# A minibinder for magnesium protoporphyrin IX methyltransferase

The starting design is a three-helix, 91-residue minibinder that lays its first and third helices against magnesium protoporphyrin IX methyltransferase from Alphaproteobacteria.

Target sequence: MQNTYLAKRARLENYFNEVSSDAWDKLTSNEPVSFVRQLVREGREKMQLAIMEKLPKDLTGLRVLDAGCGTGALSRMLDERGAEVVGVDISDKLIEVAKNRSGSNSNIEYFSGDMKEESFGNFDYIIAMDSLIHYSTEDVMSSLVDFSKRANISVFFTIIPSTFVLRTKLHLGKFFPKSERSPEVVPIGWRQLRKLEALEVNASLEKIKRIKSFFYVSEAWELANR

Starting design: DDDDDDEDDEIDDFVNLVMFEVFEGLMKIQDLHKAGVSKKELIKRLKQLAKALESKIADLEKYGGNPMAQEAVDIIKIILRYVKKAIEELQ

This is the structural model for those sequences.
Amino acid sequence: MQNTYLAKRARLENYFNEVSSDAWDKLTSNEPVSFVRQLVREGREKMQLAIMEKLPKDLTGLRVLDAGCGTGALSRMLDERGAEVVGVDISDKLIEVAKNRSGSNSNIEYFSGDMKEESFGNFDYIIAMDSLIHYSTEDVMSSLVDFSKRANISVFFTIIPSTFVLRTKLHLGKFFPKSERSPEVVPIGWRQLRKLEALEVNASLEKIKRIKSFFYVSEAWELANR
Amino acid sequence: DDDDDDEDDEIDDFVNLVMFEVFEGLMKIQDLHKAGVSKKELIKRLKQLAKALESKIADLEKYGGNPMAQEAVDIIKIILRYVKKAIEELQ
Repeated sequence: MQNTYLAKRARLENYFNEVSSDAWDKLTSNEPVSFVRQLVREGREKMQLAIMEKLPKDLTGLRVLDAGCGTGALSRMLDERGAEVVGVDISDKLIEVAKNRSGSNSNIEYFSGDMKEESFGNFDYIIAMDSLIHYSTEDVMSSLVDFSKRANISVFFTIIPSTFVLRTKLHLGKFFPKSERSPEVVPIGWRQLRKLEALEVNASLEKIKRIKSFFYVSEAWELANR
Repeated sequence: DDDDDDEDDEIDDFVNLVMFEVFEGLMKIQDLHKAGVSKKELIKRLKQLAKALESKIADLEKYGGNPMAQEAVDIIKIILRYVKKAIEELQ
């Protein structure tokens, strides 16, 4: 909508115009990084709401895995609906934050470790929001097959959609000096996802929503057991 | 079996790729500054960035009917203005 466009422009212009210092100081400050992080957070919040809209309003008596739970935002939303939540993330530090934010009265168990660990058992729902995007296509597919066997009702997950433009960026990146930054994001196409239905006979795959905003592009899908 | 939404999705994804590249370019300038490279080298890299931003604006203007492309052009023009001012300040 037009209001979203005006808000984004005003926010960026405020970041560059708010400081009375010169342009060099602005370009070397933390303001551009802070702006990017803000927009990513806003996009993630929209995705969280989109997934929550596909779940029952009352999750009492249901067990849910938040696979790659980070600081526990989605786990807390699930707990608020009455779910027994297991939140798992590889980062000890993110799990510490999640525990602190959830408090002692929550029905959430947090674990630092591998979200695919069999000892967590079975769930009614498994949610992997933005936690599969760094895996190879083969590992994503393998993880989704494993999750579908352990989710009684559905697996909700997000991917970075594969496009001509995204594949072009991956090729262009080969011509620039290398950087040992965070792992690259691996986009996945809908054709690759459709192969899941052939591998998992008793499940159907449905697209929920693509969140398309600056710096956050993610696509939510449901793998529903039949 | 698809429809016109797939073409709009491709344009939106291209716009987002361009915006990632814009801010990655800004962060590289910050990294070079923190690494202590010379002012002359910083000016050279800023001039390269300015040229890249101009090229990105031209590419995006081909999609003038797309709302996301229009937003991106406006934002990149603001960034380009500050890059050019920084070059003048460093010279």

On helix 1, binder Asp9 and Asp12 pair with basic target residues, Asn16 and Gln30 hydrogen-bond to the target backbone, and Met19, Phe20 and Phe23 meet target Phe215. Helix 3 runs from target Phe214 past Phe16 to Trp24, which all three helices touch.

All structures here are computed, and every verdict on binding comes from a predicted score, not a measurement. Each design is compared with the baseline, the best design so far.

## 1. Positions 13, 24 and 90

What happens on changing aspartate 13 to glutamate, glutamate 24 to tyrosine and leucine 90 to methionine?

Result: The design ranks lower. It cannot be placed reliably on the target, so the cause is unclear. Of the original residues, only Leu90 has a firm contact, with target Trp24.

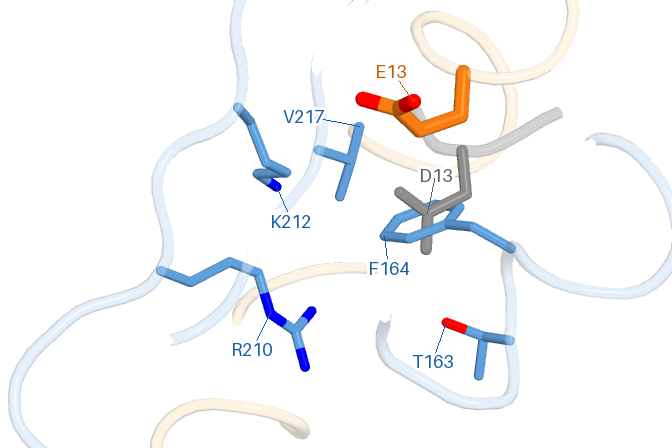
Aspartate 13 (gray) to glutamate (orange), with target residues including Thr163, Phe164 and Arg210 in blue. Dashes in these pictures mark polar contacts in a single prediction; the text goes by what most predictions agree on, which may be fewer bonds.

## 2. Positions 24, 30 and 89

What about glutamate 24 to alanine, glutamine 30 to aspartate and glutamate 89 to arginine?

Result: The combination is predicted to be deleterious. Binder Gln30 and Glu89 both hydrogen-bond to the target backbone in the baseline, but without a dependable new pose, no single substitution can be blamed.

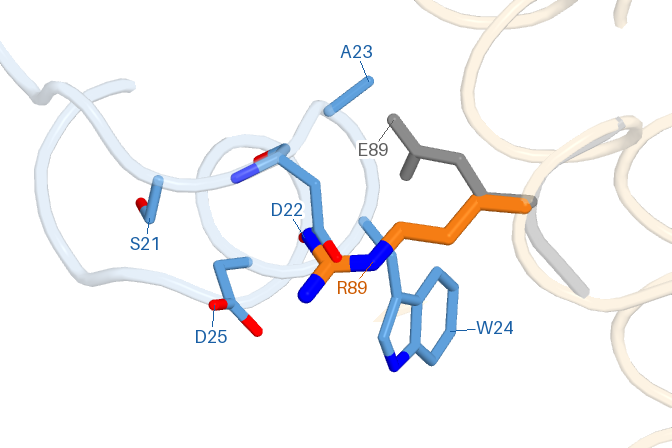
Glutamate 89 to arginine, laid onto the earlier pose near target Asp22, Ala23 and Trp24.

## 3. Position 72

How does alanine 72 to isoleucine fare?

Result: It is inferior by the score. Binder Ala72 rests against target Phe214. A branched side chain may not fit there, though the variant's placement is too uncertain to show this.

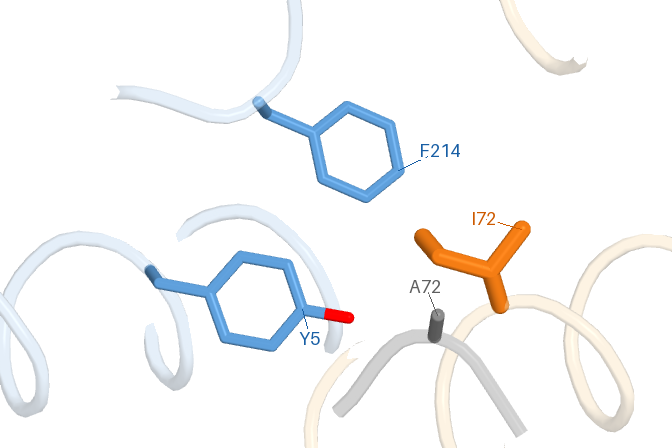
Alanine 72 to isoleucine, with target Tyr5 and Phe214.

## 4. Positions 30, 52 and 89

What follows from glutamine 30 to methionine, alanine 52 to serine and glutamate 89 to glutamine?

Result: The set is predicted to be neutral and is not kept. Binder Met30 still touches target Thr28 but loses the backbone hydrogen bonds, Gln89 only grazes the target, and Ser52 makes no lasting contact. New packing by binder Phe20 and Leu26 may compensate.

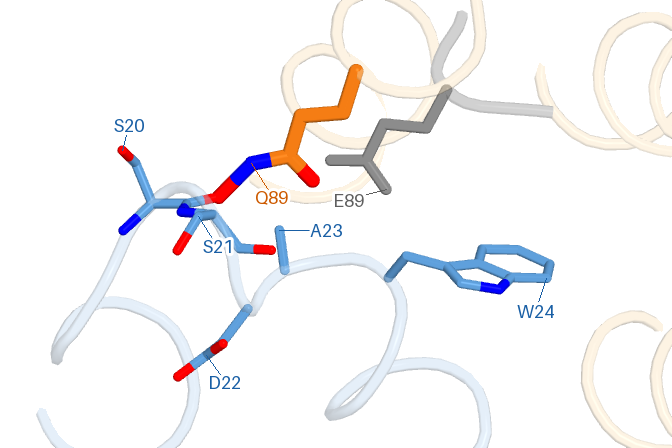
Glutamate 89 to glutamine, beside target Ser20 through Trp24.

## 5. Position 82

What does tyrosine 82 to leucine do?

Result: The design ranks far higher and becomes the baseline. Tyrosine contacts target Phe16 and Lys26, whereas leucine contacts Phe16, Ala23 and Leu27. A wholly nonpolar side chain probably suits this hydrophobic patch better.

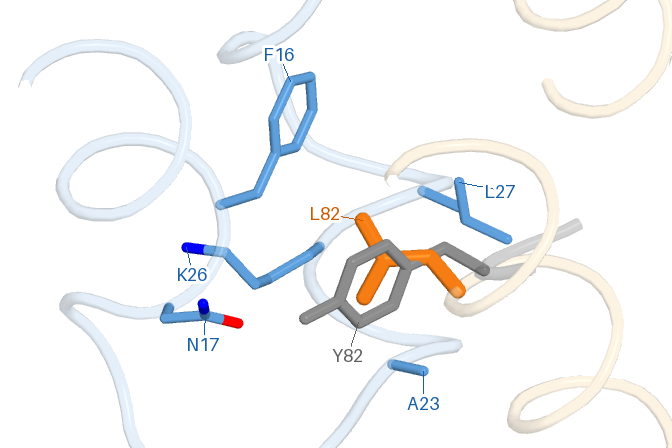
Tyrosine 82 to leucine, with target Phe16, Ala23, Lys26 and Leu27.

## 6. Position 33

Where does histidine 33 to lysine rank?

Result: It ranks lower. Both side chains lie against target Trp24 and Thr28, and lysine adds a hydrogen bond to Thr28, so the contacts do not explain the decline.

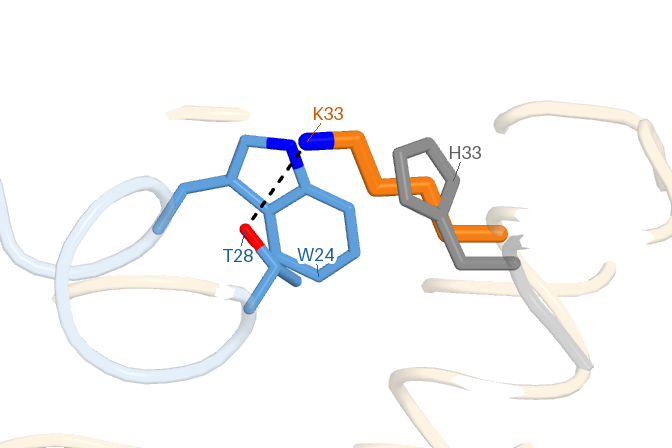
Histidine 33 to lysine, with target Trp24 and Thr28.

## 7. Positions 4, 20 and 75

What comes of aspartate 4 to glutamate, phenylalanine 20 to isoleucine and isoleucine 75 to asparagine?

Result: The set is predicted to be beneficial, and all three carry forward. Binder Glu4 stays free, Ile20 keeps target Thr168, His171 and Phe215 but loses Leu172 and Phe175, and Asn75 keeps target Leu12 but loses Phe214. Binder Leu17 and Met27 gain contacts, so helix 1 may settle better, but no substitution can be credited alone.

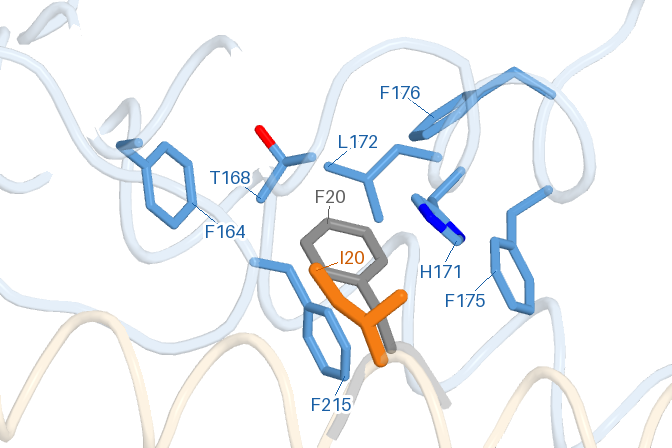
Phenylalanine 20 to isoleucine, with target Thr168, His171, Leu172, Phe175 and Phe215.

## 8. Position 30

And glutamine 30 to lysine?

Result: The design ranks far lower. Glutamine hydrogen-bonds to the backbone of target Leu27 and Ser29, while lysine yields no trustworthy pose. Since the methionine design loses those bonds without falling, charge may be the difficulty.

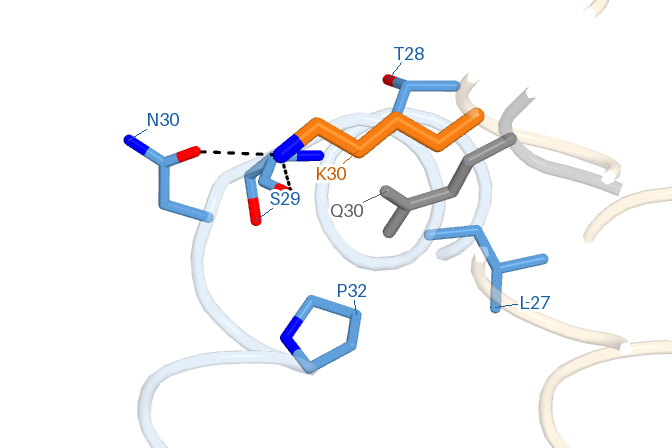
Glutamine 30 to lysine, with target Leu27, Thr28 and Ser29.

## 9. Positions 15, 16 and 26

How do valine 15 to isoleucine, asparagine 16 to glutamine and leucine 26 to phenylalanine fare?

Result: Together they are far inferior by the score. Binder Ile15 still meets target Phe214, and Phe26 gains packing against target Leu27 and Pro32. However, the longer Gln16 keeps the backbone hydrogen bond to target Ser213 while losing that to Phe215, and contacts with target Arg210 and Arg167 disappear. The added bulk may displace helix 1.

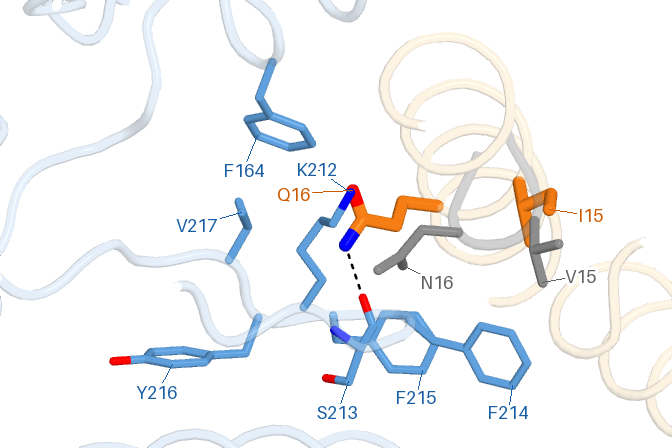
Asparagine 16 to glutamine and valine 15 to isoleucine, with target Ser213, Phe214 and Phe215.

## 10. Positions 9, 15 and 28

What about aspartate 9 to asparagine, valine 15 to alanine and lysine 28 to aspartate?

Result: The design is superior by the score and becomes the baseline. Binder Asn9 gives up salt bridges to target Arg210 and Lys212, and Ala15 hardly reaches target Phe214. Meanwhile, binder Asp28 and Glu10 gain bridges to target Lys174 and Arg167, respectively. These pairings may outweigh the losses, though their effects are not separated.

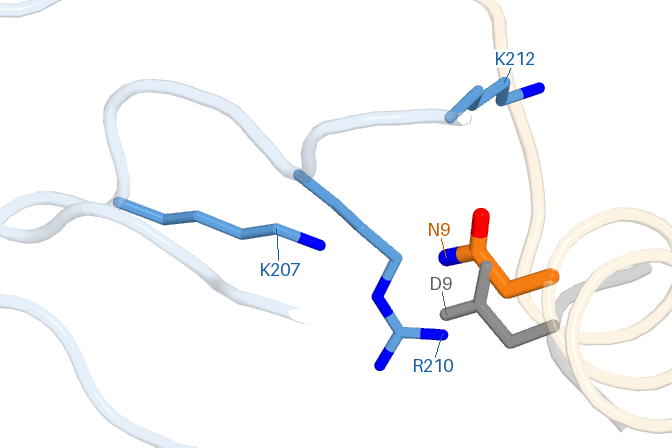
Aspartate 9 to asparagine, with target Lys207, Arg210 and Lys212.

## 11. Position 33

What does histidine 33 to lysine do on this baseline?

Result: It is again predicted to be deleterious. Lysine keeps the packing and hydrogen-bonds to target Thr28, but distant contacts with target Arg167 and Arg210 are lost. Histidine's flat ring may suit target Trp24 better.

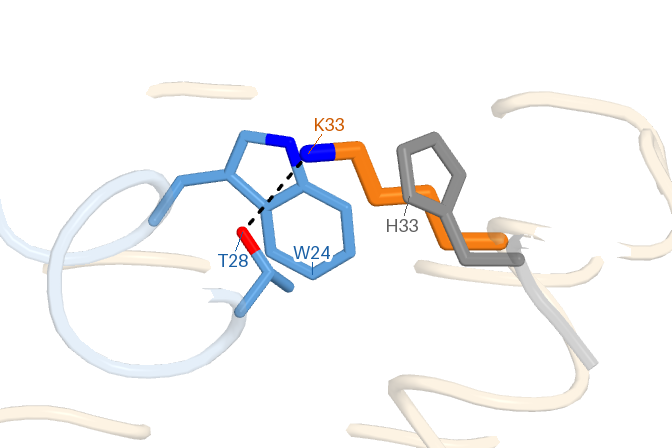
Histidine 33 to lysine, beside target Trp24 and Thr28.

## 12. Position 82

Where does leucine 82 to phenylalanine rank?

Result: It ranks about level, so leucine stays. Phenylalanine retains target Phe16, Ala23 and Leu27 and adds Lys26. A ring evidently fits, suggesting that tyrosine's drawback is its hydroxyl.

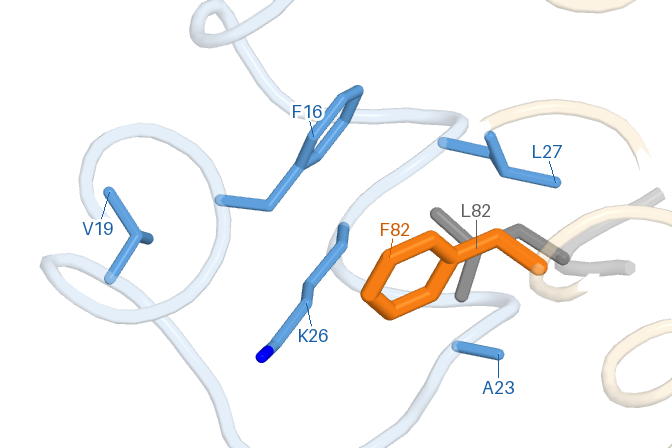
Leucine 82 to phenylalanine, with target Phe16, Ala23, Lys26 and Leu27.

## 13. Positions 16, 23 and 90

What follows from asparagine 16 to methionine, phenylalanine 23 to tyrosine and leucine 90 to valine?

Result: The design ranks lower. Binder Tyr23 and Val90 keep their predecessors' partners, but Met16 loses the backbone hydrogen bonds to target Ser213 and Phe215. That loss is a plausible cause, as is placing Tyr23's hydroxyl among nonpolar residues.

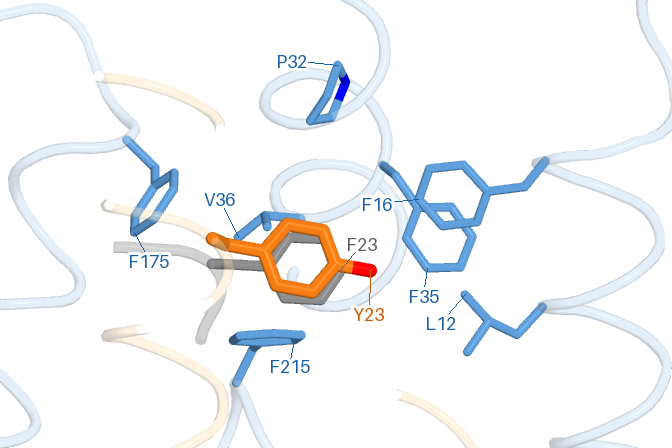
Phenylalanine 23 to tyrosine, with target Pro32, Phe35, Val36 and Phe215.

## 14. Position 89

How does glutamate 89 to glutamine fare alone?

Result: It is predicted to be neutral, and glutamate remains. Glutamine removes a like-charge pairing with target Asp22, keeps backbone hydrogen bonds to target Ala23 and Trp24, and also bonds to Ser21. Salt bridges lost elsewhere may offset this.

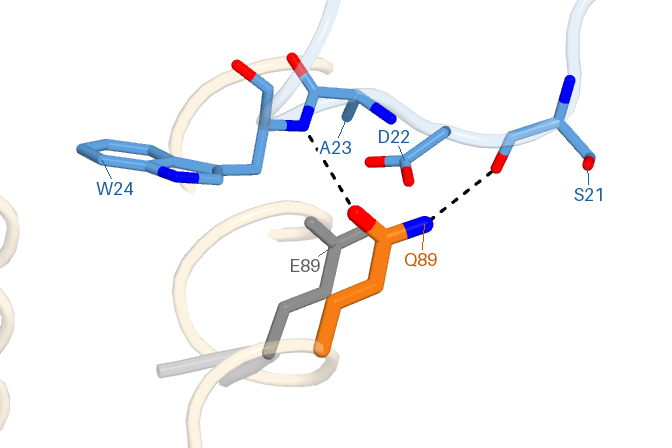
Glutamate 89 to glutamine, with target Ser21 through Trp24.

## 15. Positions 16, 68 and 90

What comes of asparagine 16 to glycine, methionine 68 to phenylalanine and leucine 90 to valine?

Result: This combination is inferior by the score. Binder Phe68 keeps target Ser213 and Phe214 but loses Lys212, and Val90 still meets target Trp24. Glycine is a likely contributor, since it removes asparagine's hydrogen bonds and tends to destabilize helices.

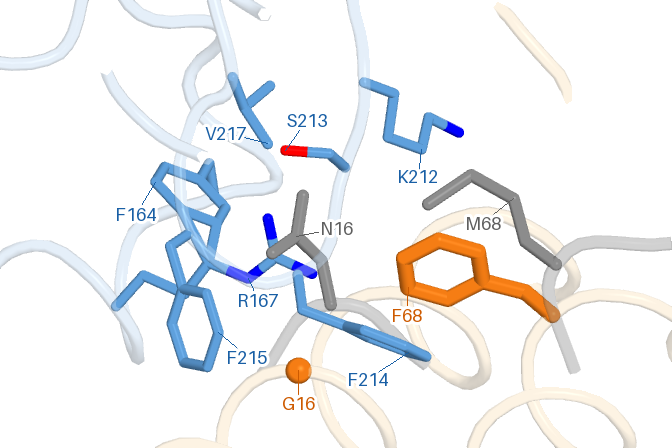
Asparagine 16 to glycine and methionine 68 to phenylalanine, with target Lys212 through Phe215.

## 16. Position 4

What does glutamate 4 to methionine do?

Result: The rank is essentially unchanged, and glutamate stays. Neither side chain steadily engages the target from this loop.

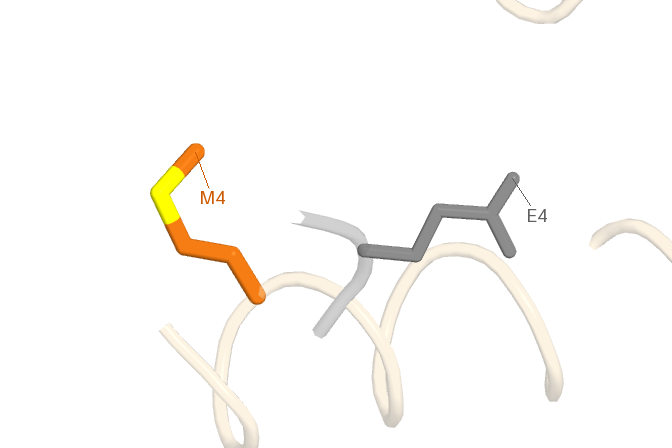
Glutamate 4 to methionine, with the old binder laid onto the new pose and no target residue close enough to draw.

## 17. Position 27

And methionine 27 to phenylalanine?

Result: The substitution is predicted to be neutral and is not kept. The ring retains target Val33 and Phe175 and adds Pro32, while binder Phe23 loses target Phe175, perhaps an even trade.

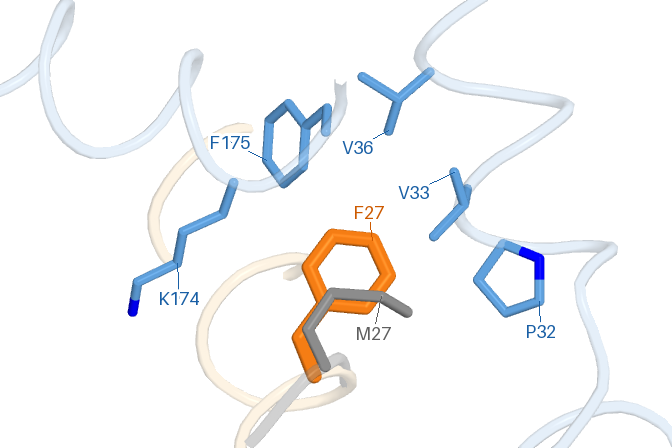
Methionine 27 to phenylalanine, with target Pro32, Val33 and Phe175.

## What this target wants

The best overall is design 10, which ranks far higher than the start and has a confidently predicted interface. It carries Glu4, Asn9, Ala15, Ile20, Asp28, Asn75 and Leu82.

Final design: DDDEDDEDNEIDDFANLVMIEVFEGLMDIQDLHKAGVSKKELIKRLKQLAKALESKIADLEKYGGNPMAQEAVDNIKIILRLVKKAIEELQ

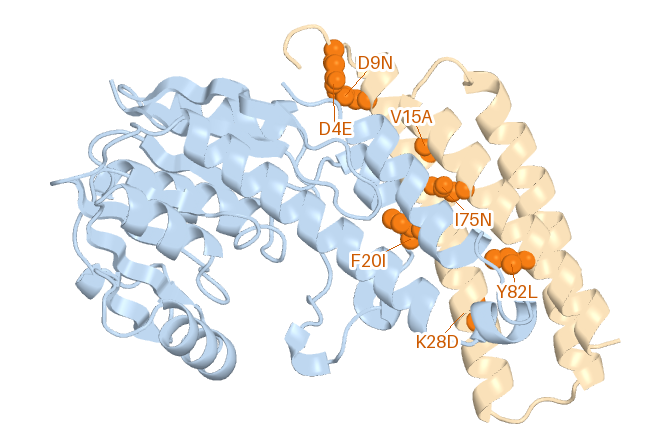
The final complex, with the target pale blue, the binder pale orange and side chains that differ from the start as orange spheres.

The predictions most clearly favor a nonpolar residue, leucine or phenylalanine, at binder position 82, against target Phe16, Ala23 and Leu27. The favored interface also sets hydrophobic binder Met19, Ile20, Phe23 and Met27 along the surface around target Phe215 and Phe175, and surrounds target Trp24 with binder Ile29, His33, Leu42, Leu46, Ala86 and Leu90.

Among polar contacts, the predictions favor keeping the amides of binder Asn16 and Gln30 against the target backbone, although Asn16 is only ever replaced alongside other residues. Acidic side chains at binder positions 10, 12, 13, 24 and 28 complement target Arg167, Lys174, Arg210 and Lys212. Binder position 89 accepts glutamate or glutamine, and position 27 accepts phenylalanine.

The predictions disfavor tyrosine at binder position 82, lysine at 30 or 33, and isoleucine in place of the small Ala72. An added contact does not by itself raise a design's rank.